A phenylalanine sits on a strand of our target, a bacterial GRAM domain-containing protein, offering its greasy ring to anything that docks there. Around it lie more strands, a short helical stretch and loops bearing tryptophans, asparagines and an arginine. The binder is a 67-residue miniprotein that lays two helices across this surface.

Target sequence: MKIGDWWLAKQDALINETVEWSFFANRSQSANRAVGGKLFVTNKRLLFSPHYFDYILNGKIWQTELRNVRQIGVLKKGGDVFGGGLRDRLRIDLRDGQTELFVVNNLTKIVERLRSTIIEKE

Starting binder: LALLIILIALIPLLDMQAEAVAEYIEERRRREREGGSIEEAEREFMQTLRDNRDMYLDYIYTNIKNL

Folding the sequences together gives this model.
Amino acid sequence: MKIGDWWLAKQDALINETVEWSFFANRSQSANRAVGGKLFVTNKRLLFSPHYFDYILNGKIWQTELRNVRQIGVLKKGGDVFGGGLRDRLRIDLRDGQTELFVVNNLTKIVERLRSTIIEKE
Amino acid sequence: LALLIILIALIPLLDMQAEAVAEYIEERRRREREGGSIEEAEREFMQTLRDNRDMYLDYIYTNIKNL
């Protein structure tokens, strides 16, 4: 069974995994590389699947298990002096110290919903 | 190279806008059945289109700014 639309990089679903919701997201892969795609929120993990064109141009699939997410927050535009974009970004802090940044619509609502998901899975 | 990135990225933008149109049509029909405000649904739809455009512009800016 595969997760992803026809023009996304597809990935195999885990055993007993269901997609609860998803949203368009641009992942900040580096200061000069944004990768377009969708972030899928499942009962087990967060999974970012790039659009096929970004995927073949070295856009990477990214994922983390829900238990590895330490905090969900926001990075204000201009707060990252060297890597800032035109928009505030969704910030996902992992327990291993990594931070992931995504440009999304409805940022405030997405942050609230993700925080509820992380709390419920604890 | 930059122009190709812009043109290729229009495909996901069009997909986002098509999804916004579909959602608006469903919301408008629901409000017509249930007596809600059509004007509010139109404002939310137009805001969604602008947000999708701004997301696309951020993508372009990030990928082109140092070419």

The structures and binding effects described here may be plausible, but all are computed and none measured. A script makes each variant by mutating the incumbent, the best design so far.

## Asp15Gln/Asn63Met

In the starting binder, Asp15 rests on the target's Trp7, while Asn63 hydrogen bonds to the backbone of target Ala34. The sequence containing Asp15Gln/Asn63Met is predicted to bind with about the same tightness, so the incumbent stays. Gln15 reaches both Trp6 and Trp7 of the target, and Met63 trades the hydrogen bond for contact with target Arg33. A gain and a loss may be cancelling.

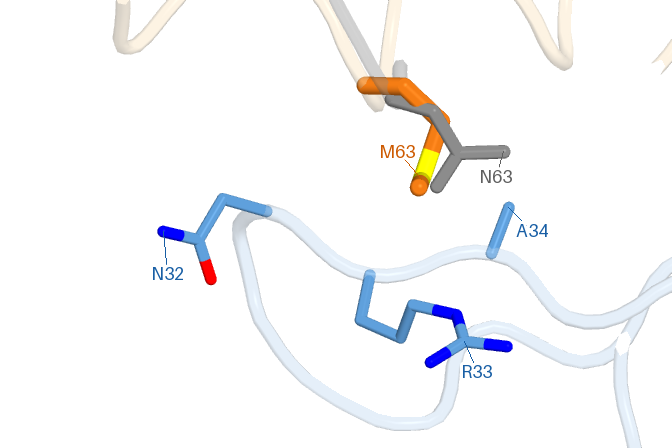
Asn63Met beside target Asn32, Arg33 and Ala34, with the old side chain gray, the new one orange and the target's residues blue. These views use one predicted model apiece and draw its polar contacts as dashes; the text follows the consensus of the predictions, so the two can differ.

## Leu57Phe

The binder's Leu57 only grazes target Leu86. Set against the incumbent, the Leu57Phe variant is modelled as an equivalent binder and is not kept. The ring gets no better hold on Leu86, so the extra bulk probably has little to press against.

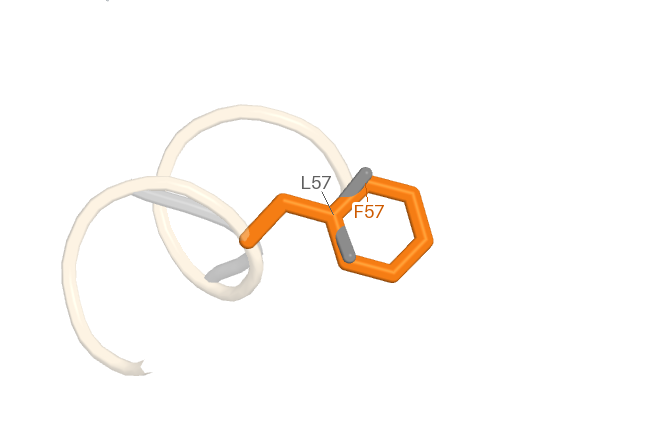
Leu57Phe in the binder, with no target residue near enough to draw.

## Tyr59Val

Binder Tyr59 lies across target Asn26, Ala34 and Val35 and hydrogen bonds to target Asp54. Where Tyr59Val is made, predicted affinity is roughly preserved, and the incumbent stands. Valine keeps Asn26 and Ala34 but gives up the rest. Elsewhere, binder Glu19 forms a salt bridge with target Lys38, which may compensate. A well-connected residue is not always indispensable.

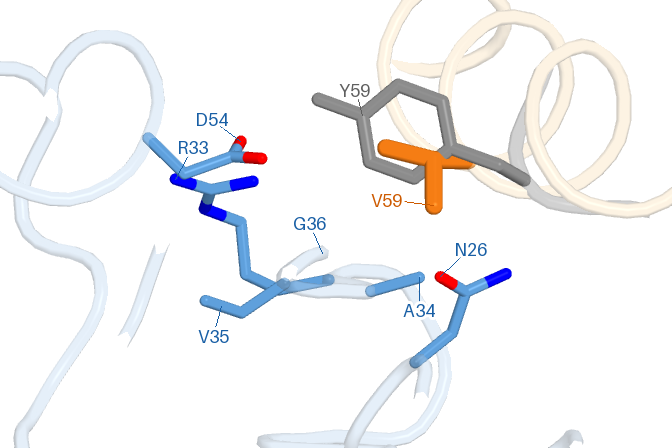
Tyr59Val with target Asn26, Ala34, Val35 and Asp54.

## Met55Phe/Tyr59Trp/Asn63Asp

Binder Met55 nestles among target Phe24, Ala25, Asn26, Val103 and Val104. This variant combines Met55Phe with Tyr59Trp and Asn63Asp, the neighbors along the helix that touch target Ala34. The resulting sequence is predicted to bind more loosely and is dropped. The model cannot place it reliably, so there are no contacts to interpret. Crowding by the larger rings is only a guess.

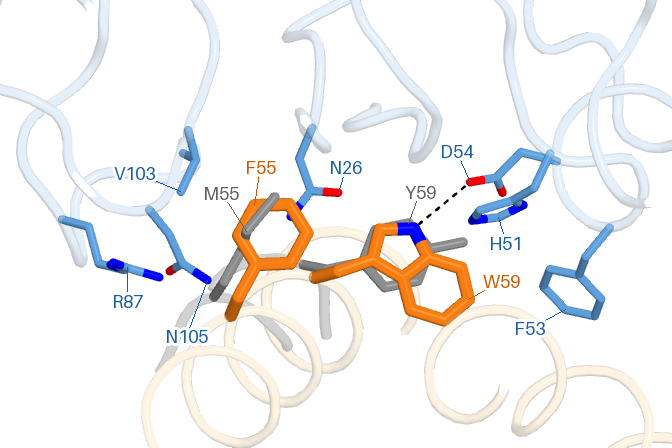
Met55Phe and Tyr59Trp with target Asn26, Asp54, Val103 and Asn105.

## Asp15Ile

Binder Asp15 holds a negative charge against target Trp7. The Asp15Ile variant comes out as a stronger predicted binder and becomes the incumbent. Ile15 touches both Trp6 and Trp7, and binder Glu19 settles against target Phe24 and pairs with Lys38. Those contacts also appeared in the Gln15 variant, so the advantage may lie in the chemistry: a hydrocarbon can cover tryptophan rings without stripping water from a polar group.

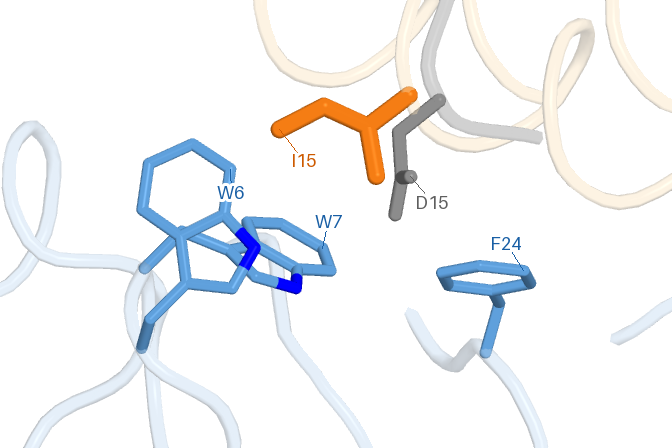
Asp15Ile with target Trp6, Trp7 and Phe24.

## Thr62Leu

Binder Thr62 sits against target Asn32 and Ala34. With Thr62Leu, computed affinity slips, and the threonine stays. Leucine still meets Ala34 but loses Asn32. Threonine branches right next to the backbone, and that compact shape probably fits here better than a longer side chain.

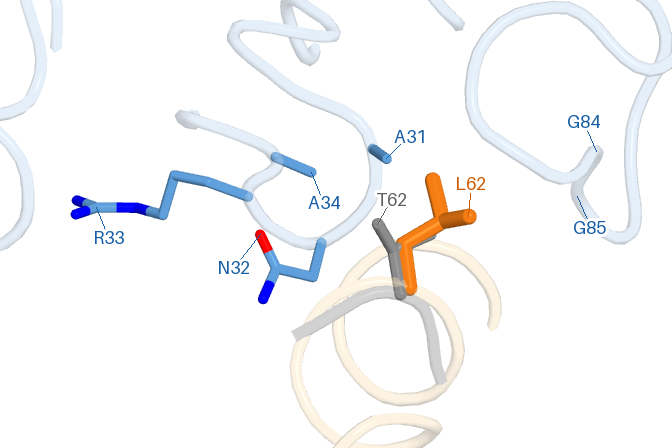
Thr62Leu with target Asn32, Arg33 and Ala34.

## Asp54Asn

The binder's own Asp54 leans on target Arg87. The sequence containing Asp54Asn is expected to bind about as tightly as the incumbent and is set aside. The neutral asparagine hardly reaches Arg87, suggesting that this pairing of opposite charges contributes little.

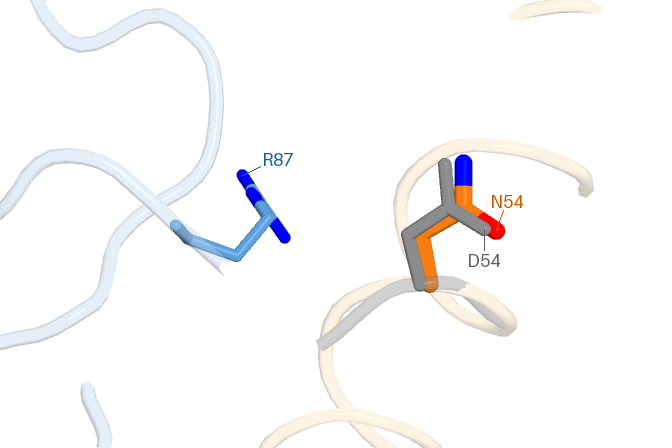
Binder mutation Asp54Asn with target Arg87.

## Met16Leu/Met55Tyr

Both binder methionines touch target Phe24, and Met55 also reaches Val103 and Val104. Against the incumbent, Met16Leu/Met55Tyr is a weaker binder in the model and is discarded. Leu16 keeps Phe24, and Tyr55 even adds side-chain hydrogen bonds to target Asn26 and the Ala25 backbone. However, binder Ile15 leaves target Trp6 and the salt bridge to Lys38 disappears. The substitutions may shift the helices, though neither can be singled out.

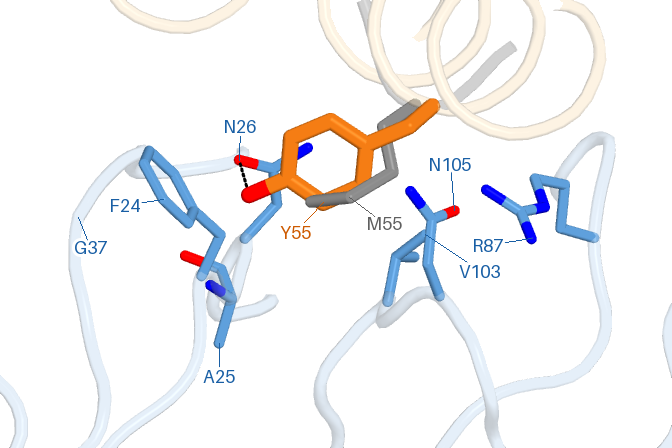
Met55Tyr with target Phe24, Ala25, Asn26, Val103 and Asn105.

## Met16Tyr/Asp58Tyr/Lys65Phe

Binder Met16 touches target Phe24, Asp58 hydrogen bonds to the backbone of target Leu86 and Arg87, and Lys65 to that of target Ala31. Where Met16Tyr/Asp58Tyr/Lys65Phe is made, predicted affinity falls steeply, and the incumbent holds. Tyr16 adds contact with target Trp7, but Tyr58 makes neither backbone bond and Phe65 finds no lasting partner. Exposed backbone needs polar partners, so losing them is a likely part of the cost.

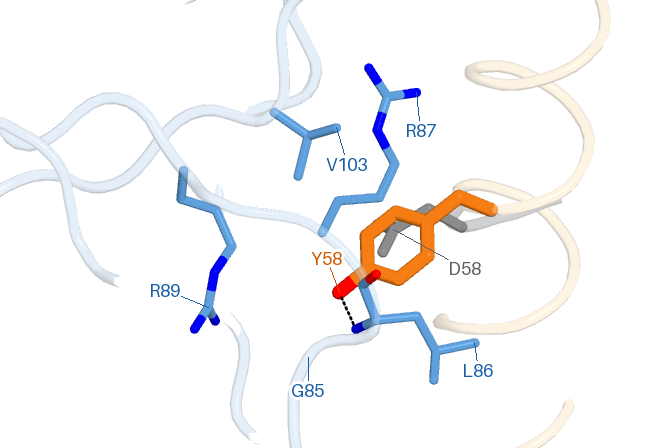
Asp58Tyr with target Leu86, Arg87 and Val103.

## Pro12Thr/Ala22Arg/Thr62Val

In the binder, Pro12 touches target His51, Ala22 has no stable target contact, and Thr62 meets target Asn32 and Ala34. The sequence containing Pro12Thr/Ala22Arg/Thr62Val is predicted to bind more tightly, and all three mutations carry forward.

Thr12 hydrogen bonds to His51 and touches target Trp7, while Arg22 stays off the interface. Val62, shaped like threonine, keeps both partners. Removing a proline may also steady the first helix, but the credit cannot be divided.

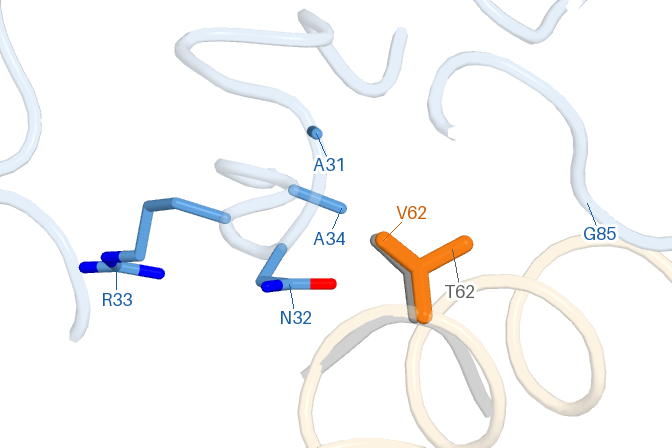
Thr62Val with target Asn32, Arg33 and Ala34.

## Ile8Thr/Tyr61Arg/Asn63Tyr

Binder Ile8 rests on target Phe53, Tyr61 covers target Gly85 and Leu86, and Asn63 bonds to the target's Ala34 backbone. The Ile8Thr/Tyr61Arg/Asn63Tyr variant is modelled as a much weaker binder and goes no further. Thr8 keeps Phe53, Arg61 loses Gly85, and Tyr63 hydrogen bonds to both Ala34 and target Arg33. The contacts hardly explain so large a drop, though putting polar groups against Phe53 and Leu86 may be costly.

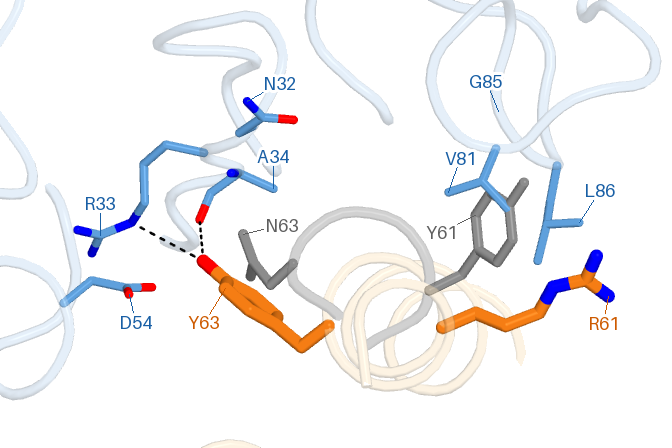
Tyr61Arg and Asn63Tyr with target Arg33, Ala34, Gly85 and Leu86.

## Met16Asp

Binder Met16 lies against the ring of target Phe24. With Met16Asp alone, computed affinity plunges, so methionine stays. Asp16 still touches Phe24 and gains a hydrogen bond to target His51, but binder Ile8, Thr12 and Ile15 lose their contacts with target Phe53, Trp7 and Trp6, respectively. Burying a charge among aromatic rings probably costs more than the bond repays.

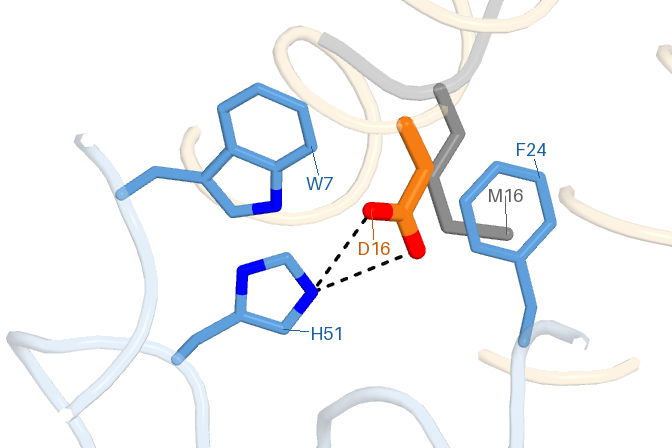
Met16Asp with target Trp7, Phe24 and His51.

## Asn52His/Met55Tyr/Tyr59Val

Binder Asn52 hydrogen bonds to target Asn105, Met55 fills the space by target Phe24 and Val103, and Tyr59 bonds to target Asp54. The sequence containing Asn52His/Met55Tyr/Tyr59Val is predicted to bind far more loosely and is dropped. No dependable binding arrangement emerges. Val59 was tolerated in an earlier background, which tentatively points to the other mutations or to the combination.

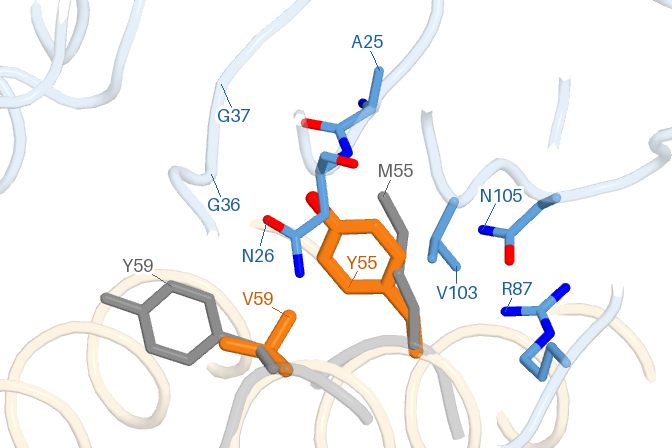
Met55Tyr and Tyr59Val with target Ala25, Asn26, Gly36, Val103 and Asn105.

## Asn52His/Met55Leu/Tyr59Leu

Next, the same binder positions, facing target Asn105, Phe24 and Asp54, receive Asn52His/Met55Leu/Tyr59Leu. Set against the incumbent, this variant is a far weaker predicted binder and is not kept. Both leucines find plenty to touch, but Leu55 loses target Ala25, and the hydrogen bonds to Asn105 and Asp54 are gone. Greasy contact apparently does not replace the original fit.

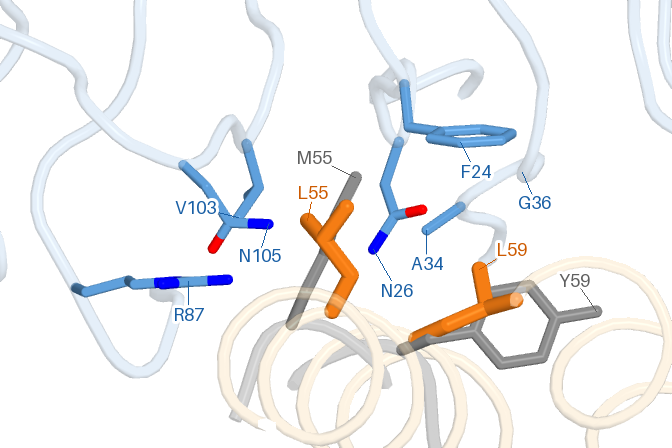
Met55Leu and Tyr59Leu with target Phe24, Asn26, Ala34, Gly36 and Val103.

## Arg53Val/Tyr56Met

Binder Arg53 has no persistent target contact, while Tyr56 hydrogen bonds to target Asn26. Where Arg53Val/Tyr56Met is made, predicted affinity climbs, giving a new incumbent. Val53 stays clear of the target and Met56 only brushes Asn26, so their own contacts do not explain the gain. The effect may be indirect, since binder Leu4 now meets target Leu57, and Ile8 reaches target His51 and Asp54.

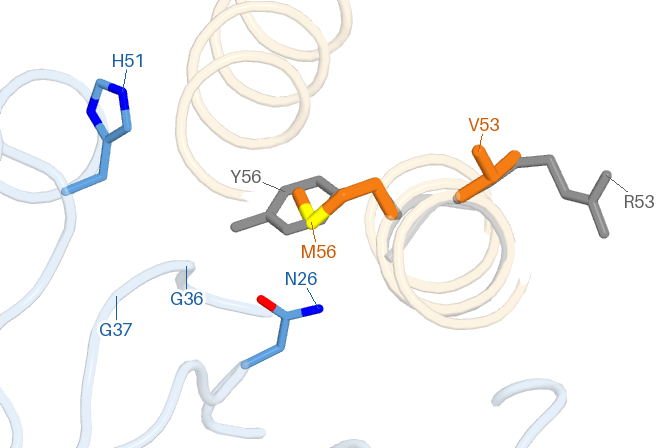
Tyr56Met and Arg53Val with target Asn26, Gly36, Gly37 and His51.

## Asp51Leu/Met55Leu/Val62Gln

Binder Asp51 touches target Asn105, Met55 spans target Phe24 to Asn26 and Val103 to Asn105, and Val62 meets target Asn32 and Ala34. The sequence containing Asp51Leu/Met55Leu/Val62Gln is expected to bind much more loosely, leaving the incumbent in place. Leu51 keeps Asn105, but Leu55 again misses Ala25, and Gln62 loses Asn32 just as leucine did. Binder Asp58 also drops its bond to target Leu86. Several small misfits may be adding up.

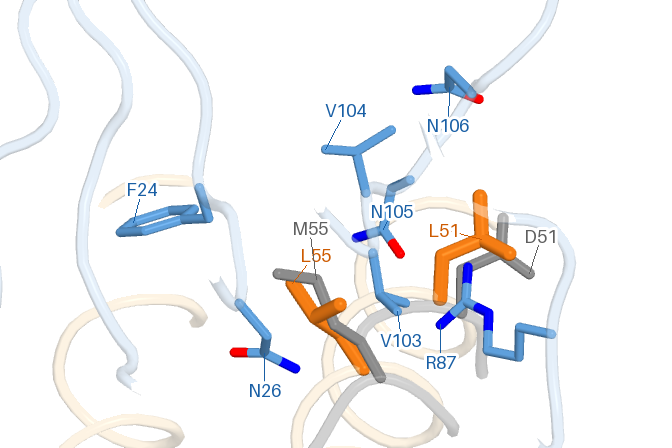
Met55Leu and Asp51Leu with target Phe24, Asn26, Val103, Val104 and Asn105.

## Leu1Glu

Leu1, at the binder's tip, has no regular partner on the target. The Leu1Glu variant is an equivalent binder in the model and is not adopted. Glutamate finds no partner either, so the new charge presumably just sits in water.

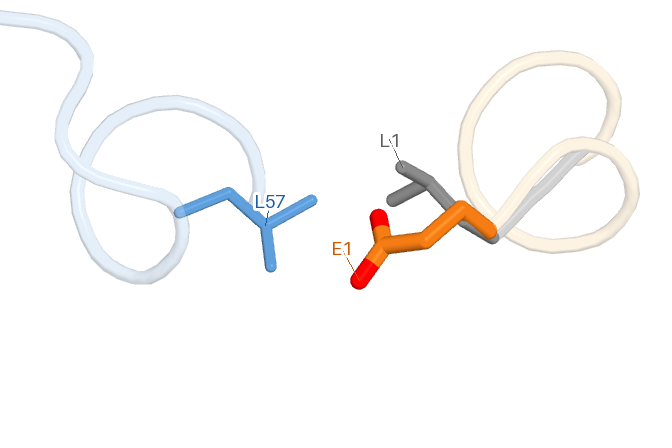
Leu1Glu with the target's Leu57.

## Met16Val/Asn63Phe/Lys65Asn

Binder Met16 touches target Phe24, Asn63 bonds to the backbone of target Ala34, and Lys65 to that of target Ala31 and Gly84. With Met16Val/Asn63Phe/Lys65Asn, computed affinity drops sharply, and the variant is discarded. Val16 retains Phe24, but Phe63 and Asn65 both lose hold of the target. Phenylalanine has no side-chain hydrogen bond donor, and asparagine probably lacks lysine's reach, which may loosen this end of the helix.

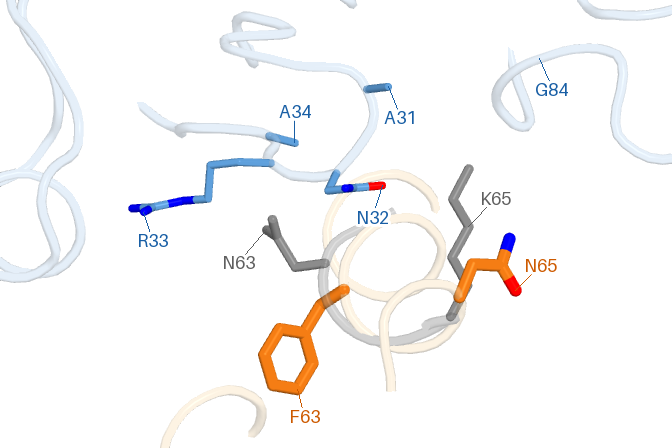
Lys65Asn and Asn63Phe with target Ala31, Asn32, Ala34 and Gly84.

## Ile8Val/Asp51Leu/Met55Gln

Binder Ile8 touches target His51, Phe53 and Asp54, Asp51 leans on target Asn105, and Met55 sits among target Phe24, Val103 and Val104. The sequence containing Ile8Val/Asp51Leu/Met55Gln is predicted to bind far more loosely and is not kept. Val8 retains only Phe53, while Leu51 stays on Asn105. Gln55 hydrogen bonds to Asn105 but abandons the phenylalanine and valines. Leaving that hydrophobic patch uncovered is a likely contributor.

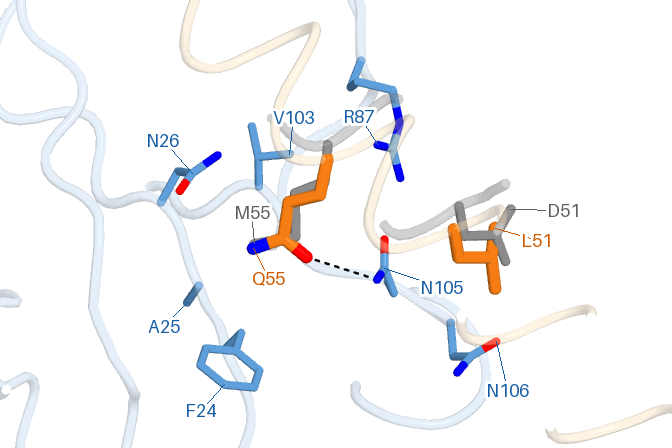
Met55Gln and Asp51Leu with target Phe24, Asn26, Val103 and Asn105.

## The overall best design

The best design carries Pro12Thr/Asp15Ile/Ala22Arg/Arg53Val/Tyr56Met/Thr62Val. Its predicted binding is far better than the start's, and its interface is modelled with confidence.

Final binder: LALLIILIALITLLIMQAEAVREYIEERRRREREGGSIEEAEREFMQTLRDNVDMMLDYIYVNIKNL

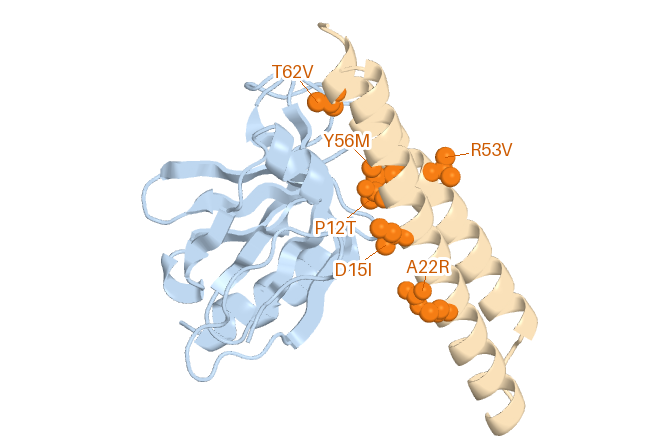
The final complex, with the target pale blue, the binder pale orange and the side chains that differ from the start as orange spheres.

## What this target wants

The predictions favor hydrophobic side chains on the binder's first helix: Ile15 over target Trp6 and Trp7, Met16 against Phe24, and Ile8 by Phe53. The clearest evidence is that replacing aspartate at 15 helps, while introducing it at 16 hurts badly. Nearby, binder Glu19 pairs with target Lys38.

On the second helix, they favor flexible, nonpolar Met55 between target Phe24 and Val103. Every variant replacing it fares worse, although each carries other mutations too. Binder position 62 suits a small branched residue, valine or threonine, that can touch both Asn32 and Ala34 of the target.

Around these sit the binder's polar anchors: Asn52 for target Asn105, and Asp58, Asn63 and Lys65 for exposed target backbone. None was changed alone, and one variant loses Asn63 without a net penalty, so keeping them is a cautious default. Binder positions 1, 54, 57 and 59 tolerate the single mutations tried.

The predictions argue against charge beside target Phe24 and long side chains at binder position 62, and more tentatively against rings at 55. They also warn against trusting a new hydrogen bond that comes at the expense of hydrophobic packing.